Designing a nanobody against the Smg homolog of Aliivibrio fischeri

The surface this nanobody covers on the Smg homolog from Aliivibrio fischeri includes a short loop, the start of the helix that follows it, and a helical stretch further along the chain. It is rich in acidic side chains, with hydrophobic residues and an arginine among them. All structures and binding effects described here are computed, and none has been measured.

Target sequence: MMDVLMYLFETYIHSDVELNVEQEKLEDELLKAGFHQEAVYKALDWLEDLARLQDTDEHARVATGTSTSMRIYTQQEIDGINTACRGFLLFLEQIKVLTSETREMVIEQVMALETDELSLDDLKWVVLMVLFNVPGQESAYTQMEELLYTSDVGLTH

Starting nanobody: QLQLVESGGGLVQAGGSMRLSCAASRNIRSYRVGWHRQAPGKQRELVAKIGIILLNYADSVKGRFTISRDNTKNTVYLQMNSLKVEDTAVYYCAADDGPGSPVYWGQGTQVTVSS

The two are predicted to dock like this:
């Protein structure tokens, strides 16, 4: 599923293709690329959900960004988002890459992946995709991109 | 509650063009909106569907029909070109806001294609 999403994200970033893409053609292309049909369907549904974040009318939510509160996770979220990933989300919020609002969007999109084994690398990609789609988050997206380059080259060295 | 109103139907000669409109009672930016049709004595079938980034067309209308959305007007359009007699049906607009959400239907608009 994540490999399908990364393929599509790279395709949309480098393409002048219209946003409204015929689903059957896209499915056929992904199947030819060797992706499994179930992963393709799940990825396309996930991308439709992600695209809702561009809707500014739904962005008016809780603005509770108190720096002293830790987010309390449900058991279902704990099962899907391990301690390392939850710590990474906290770190991103502390350095202002995520707000409480965009953190909740990331958690929602992670839970929609329906996976028991979310890696830290998978989470980093979800954060990038969320920030790319939310209006007004261009600076946060750039900061996140820089963190990924640093992580590849030297953040953990 | 979402209300959908179709318009633009009527009588058209084969080979002609027609544009249907589906006006929504509120913002449908996050909705998946589709056109369905039902000919007399047949089951209702999907004609075209527009999500936020994905399009879908029935094989029988590919290359002839174009679905589009104007979010500033809360309206979805179906441009129908090269119409055939077999396109004669009642056309219904339908919308939902994700898996497991209720589907909202319009009342339908009659399209009649004469030879």

Numbering runs sequentially along each chain and follows no antibody scheme. At the start, the binder's CDR2 pairs its backbone with target Val21 and Gln23, while CDR1 reaches target Asp55 and Asp57. Each trial mutates the best design so far, called the parent, and is compared with it.

1. R29K+I50S+N56S changes both of these binder loops. Arg29 in CDR1 forms salt bridges with target Asp55 and Asp57, while Ile50 and Asn56 in CDR2 only graze target Asn20 and Gln23, respectively. Computationally, the mutant binds comparably to the parent, which stays. Lys29 still rests against target Asp55 but forms no salt bridge, Ser50 has no lasting contact, and Ser56 still grazes target Gln23. The salt bridges may be worth little, as is common for charges exposed to water.

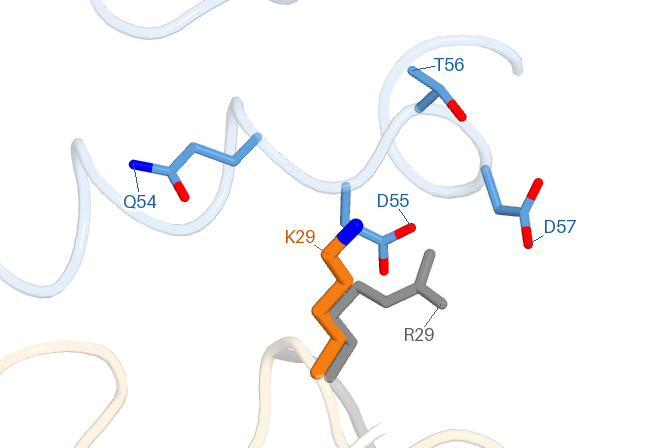
R29K near target Gln54, Asp55 and Asp57, with the old side chain in gray, the new one in orange and target residues in blue. Throughout, dashed lines are the polar contacts of just the one model drawn; some don't hold up in repeat predictions, and the text doesn't count them.

2. R29Y+L54Y replaces the same arginine along with Leu54 in CDR2, which lies against target Gln23, Leu44 and Glu48. Predicted affinity improves, and this becomes the parent. Tyr29 contacts target Gln54 and Asp55 and hydrogen-bonds to Gln54. Tyr54 keeps the leucine's neighbors and trades a backbone hydrogen bond to target Glu48 for a bond to the backbone of target Leu44. Each tyrosine offers a broad ring and a hydroxyl, which plausibly suits this partly polar surface, but their contributions cannot be separated.

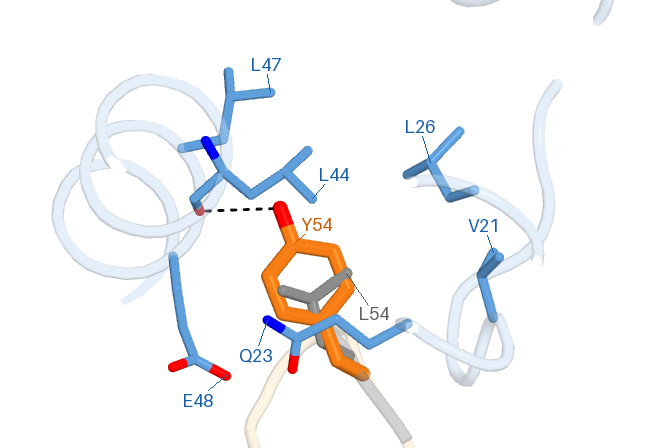
L54Y among target Gln23, Leu44, Leu47 and Glu48.

3. Y29R+Y54L+D97L takes the tyrosines away from target Gln54 and Leu44 and also replaces Asp97 in CDR3, which sits near the like charge of target Glu58. In silico this looks like a wash, so the parent stays. Arg29 and Leu54 recover their original contacts, the Leu97 backbone bonds to target Arg52, and binder Arg32 gains salt bridges to target Asp45 and Asp49. Since the reversions alone would give back the earlier gain, D97L may be compensating, perhaps by easing charge repulsion.

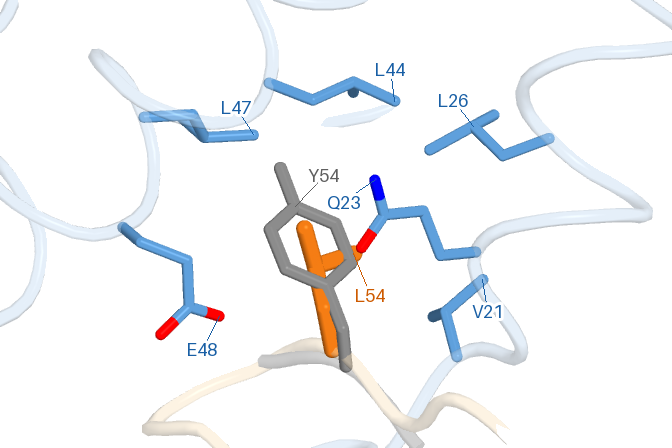
Y54L with target Val21, Gln23, Leu44 and Glu48.

4. Y54W+N56V alters CDR2, where Tyr54 bonds to the backbone of target Leu44 and Asn56 now bonds to target Gln23. The mutant is computed to bind far less favorably than the parent and is dropped. It has no reliable modelled placement, so there are no new contacts to read. Tryptophan may be too bulky, and valine cannot make a side-chain hydrogen bond, but either explanation is a guess.

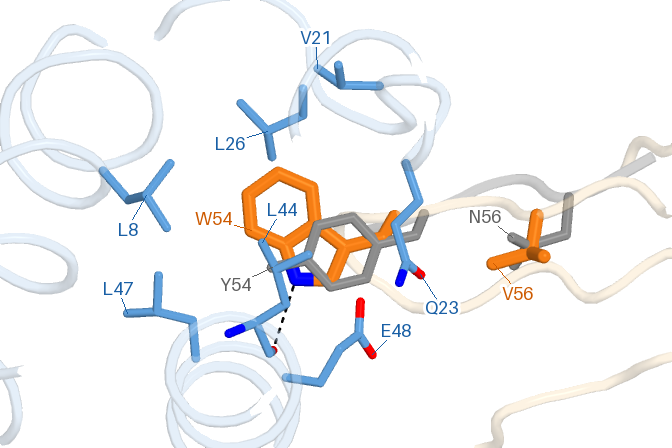
Y54W+N56V with target Val21, Gln23, Leu26, Leu44 and Glu48.

5. L55S shrinks a CDR2 residue whose side chain leans on target Asn20 and Glu22 and whose backbone pairs with target Val21 and Gln23. Modelled affinity improves, and the mutation is carried forward. Ser55 preserves the pairing and adds hydrogen bonds to target Asn20 and the Val21 backbone, while the backbone of binder Ile67 also gains a bond to Asn20. This single change suggests that the target's polar loop is better served by a small hydroxyl side chain than by a greasy one.

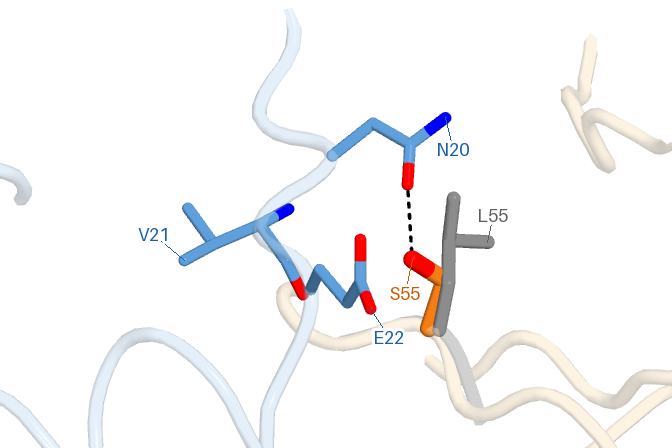
L55S beside target Asn20, Val21 and Glu22.

6. G98E+P102E+V103I changes CDR3 residues that have no persistent contact with the target. In silico it looks like an upgrade, and all three mutations join the parent. The new side chains make no lasting contact either, although binder Asn27 gains a hydrogen bond to target Asp55 and binder Ile53 settles against target Glu48. An indirect effect on loop shape is possible, but the contacts do not really explain the gain.

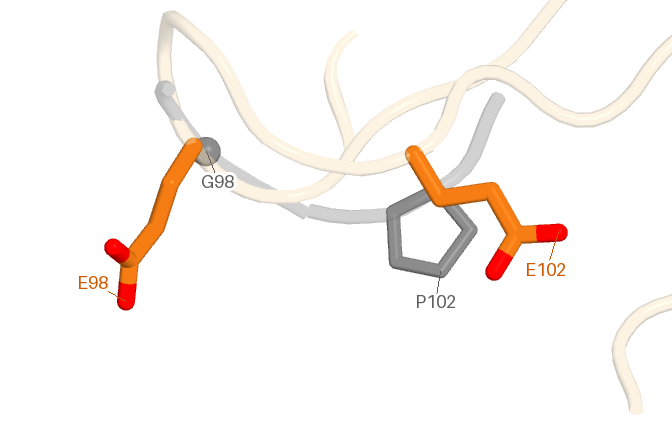
G98E+P102E, with no target residue close enough to be drawn.

7. I52F+Y54L+S55T returns to CDR2. Ile52 fits against target Glu48, Ala51 and Arg52, Tyr54 bonds to target Leu44, and Ser55 bonds to target Asn20. Computationally, the mutant binds much worse than the parent and is set aside. No trustworthy arrangement of the complex emerges. The phenylalanine might crowd the helix and the tyrosine hydroxyl is gone, but the loss cannot be assigned to any one mutation.

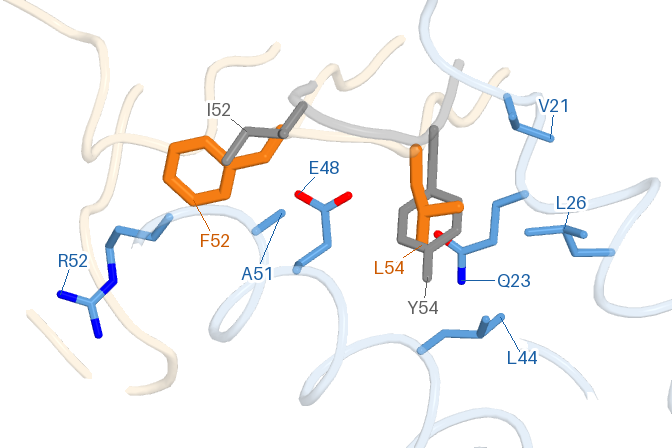
I52F+Y54L with target Gln23, Leu44, Glu48, Ala51 and Arg52.

8. I50L moves the branch point of a CDR2 side chain that only brushes target Asn20. Predicted affinity slips slightly, and the parent keeps isoleucine. Leu50 makes the same marginal contact, but binder Asn27 loses its bond to target Asp55 and binder Ile53 loses its contact with target Glu48. Position 50 may therefore act through a small shift in how the loops sit.

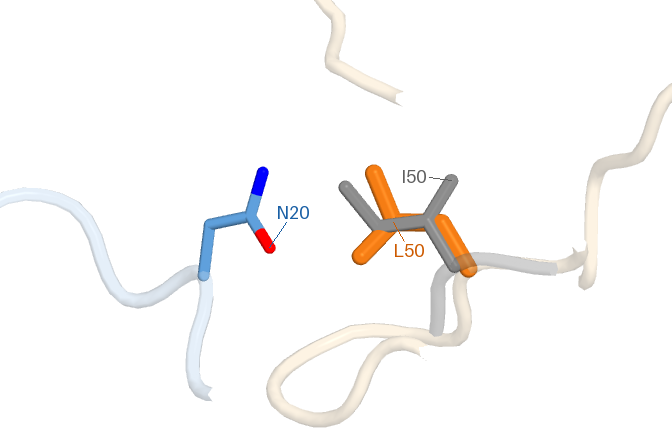
I50L next to target Asn20.

9. I52R puts a positive charge in place of binder Ile52, which lies against target Glu48, Ala51 and Arg52. Checked in silico, it looks like a large downgrade and is not kept. The new arginine retains those neighbors and the backbone bond to target Glu48, but it sits close to the target's own Arg52. Binder Asn27 also loses its bonds to target Asp55 and Asp57. Repulsion between the arginines is a likely cause, a reminder that local charge can matter more than a surface's overall acidity.

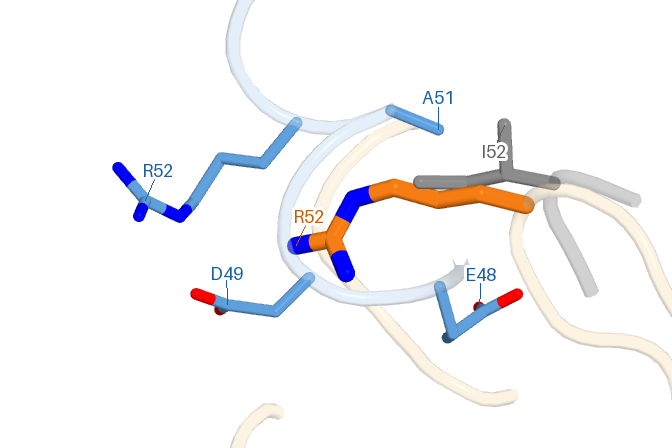
I52R with target Glu48, Asp49, Ala51 and Arg52.

10. I52V+Y54L trims two binder side chains, Ile52 over target Glu48, Ala51 and Arg52, and Tyr54 beside target Gln23, Leu44 and Glu48. Computed binding is far less favorable, so the parent stands. Val52 keeps its backbone bond, but its side chain reaches only target Ala51. Leu54 occupies the tyrosine's site without bonding to target Leu44. Both changes plausibly loosen the hold on the helix, in unknown proportions.

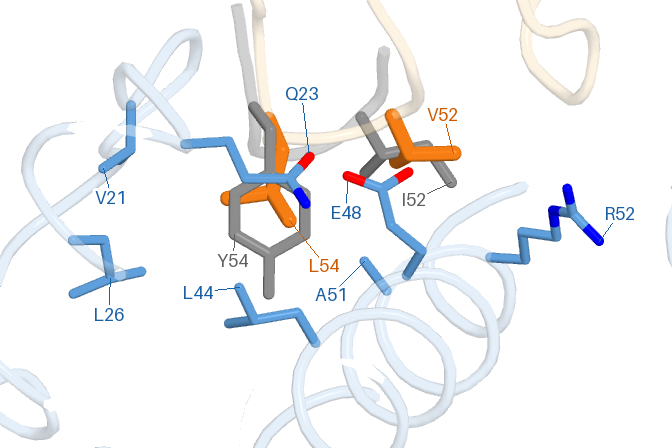
I52V+Y54L with target Val21, Leu44, Glu48, Ala51 and Arg52.

11. Y54L+S55L restores the starting leucines in CDR2, where Tyr54 bonds to the backbone of target Leu44 and Ser55 to target Asn20. Expected affinity falls sharply, and neither mutation is kept. The backbone pairing with target Val21 and Gln23 survives and both leucines sit against the target, but the side-chain hydrogen bonds disappear. Binder Asn27 also lets go of target Asp55 and Asp57. As in trial 5, nonpolar contact seems a poor substitute for a well-placed hydroxyl.

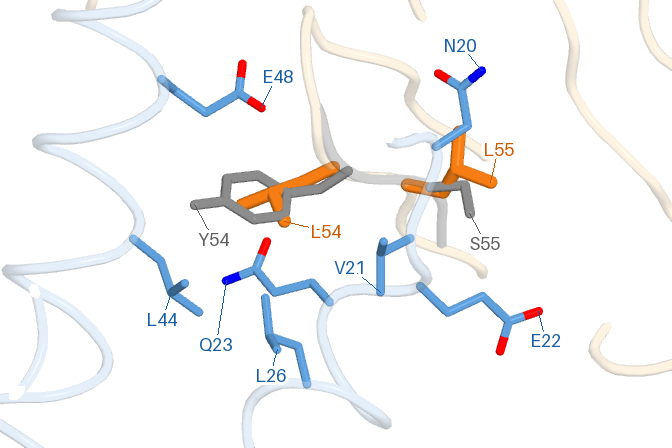
Y54L+S55L with target Asn20, Val21, Gln23, Leu44 and Glu48.

12. Y29N+Y54L replaces both introduced tyrosines. In this parent, Tyr29 covers target Gln54 and Asp55 and bonds to the backbone of target Ala51, while Tyr54 bonds to that of target Leu44. In silico this is a major downgrade, and the parent is unchanged. Asn29 hardly reaches target Asp55, and Leu54 again lacks the bond to Leu44. Asparagine is polar but probably too short to stand in for the ring, though the change at position 54 may share the blame.

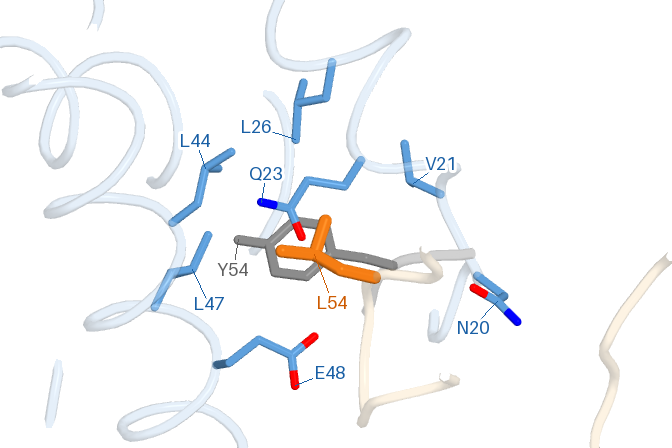
Y54L with target Asn20, Gln23, Leu44, Leu47 and Glu48.

13. Y29D changes only binder Tyr29, the residue spanning target Ala51, Gln54 and Asp55. The mutant is predicted to bind far more weakly than the parent and is discarded. Asp29 makes just a glancing contact with target Asp55, and binder Asn27 and Ser30 lose their hydrogen bonds to the nearby target aspartates. Here position 29 is isolated. The likely problem is lost reach, compounded by a negative charge facing an acidic patch.

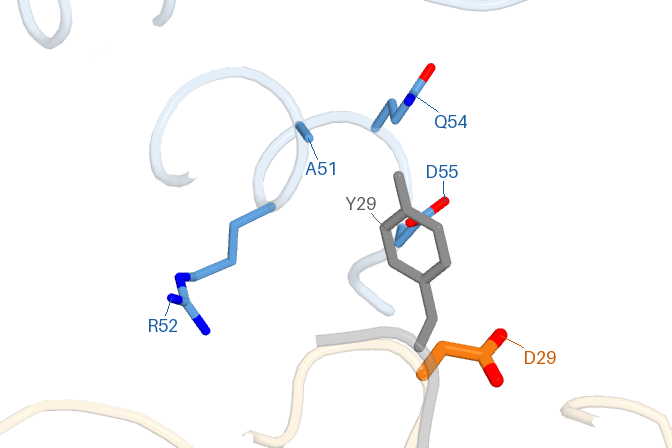
Y29D near target Ala51, Arg52, Gln54 and Asp55.

14. Y29N+Y54L+S55I removes the binder hydroxyls that bond to target Ala51, Leu44 and Asn20, respectively. Modelled affinity worsens greatly, so the parent remains. Asn29 only skims target Asp55, Leu54 lies in its usual site, and Ile55 touches target Asn20 without bonding to it. The backbone pairing persists and binder Asp96 gains a salt bridge to target Arg52, but these apparently cannot offset the lost contacts.

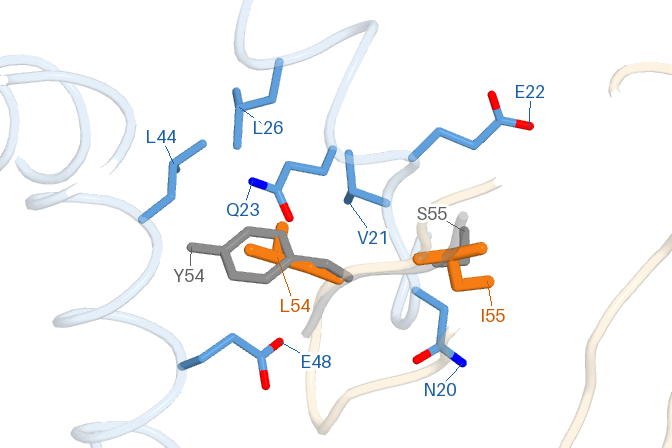
Y54L+S55I with target Asn20, Glu22, Gln23, Leu44 and Glu48.

15. Y29R+Y54L+S55L puts the starting residues back at those same positions, which in the parent bond to target Ala51, Leu44 and Asn20. Checked in silico, it looks like a steep downgrade and is not adopted. Arg29 forms a salt bridge with target Asp55 and the leucines return to roughly their original contacts, while binder Asn27 and Ser30 lose their bonds to Asp55. Only the CDR3 mutations remain here, and they do not appear able to replace the gains in the other loops.

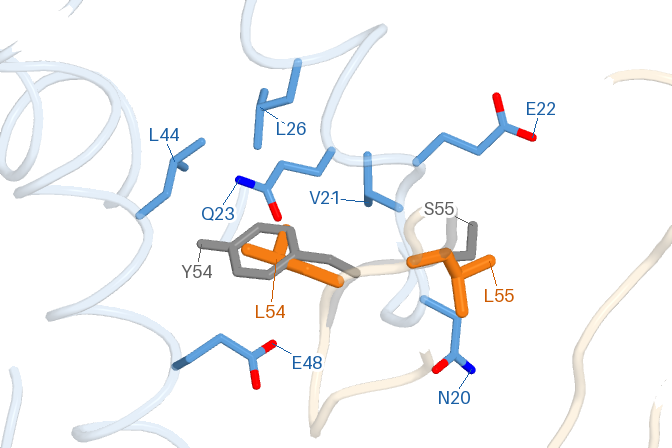
Y54L+S55L with target Asn20, Val21, Glu22, Leu44 and Glu48.

The best design overall comes from trial 6 and carries R29Y+L54Y+L55S+G98E+P102E+V103I. It is predicted to bind far better than the starting nanobody, with moderate confidence in the modelled interface.

Final sequence: QLQLVESGGGLVQAGGSMRLSCAASRNIYSYRVGWHRQAPGKQRELVAKIGIIYSNYADSVKGRFTISRDNTKNTVYLQMNSLKVEDTAVYYCAADDEPGSEIYWGQGTQVTVSS

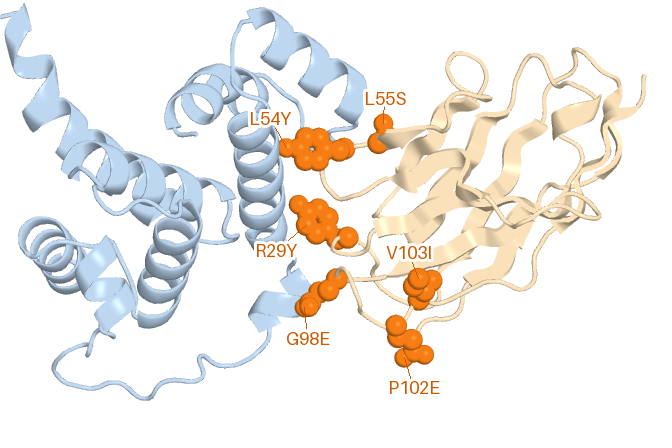
The whole final complex, with the target in pale blue, the binder in pale orange and side chains that differ from the start as orange spheres.

Against this target, the predictions favor a CDR2 whose backbone pairs with target Val21 and Gln23 through binder positions 53 and 55. Around that pairing, they favor a medium-sized hydrophobic isoleucine at binder position 52, a tyrosine at 54 that reaches the backbone of target Leu44, and a small polar serine at 55 for target Asn20. In CDR1 they favor tyrosine at 29, with binder Asn27 and Ser30 bonding to the target's aspartates. Single mutations support the choices at 29, 52 and 55, whereas position 54 only ever changes alongside others. Binder Ile53, against target Leu19 and Leu47, and binder Lys62, salt-bridged to target Glu24, belong to the interface but are never varied. The CDR3 mutations help as a group for unclear reasons.

The predictions argue against a positive charge at binder position 52, a short acidic residue at 29 and leucine at 55, and mildly against leucine at 50. Phenylalanine or valine at 52, tryptophan at 54 and asparagine at 29 are suspect too, though each appears only in combinations. Overall, the modelled interface seems to reward close fit and well-placed neutral hydrogen bonds more than added salt bridges.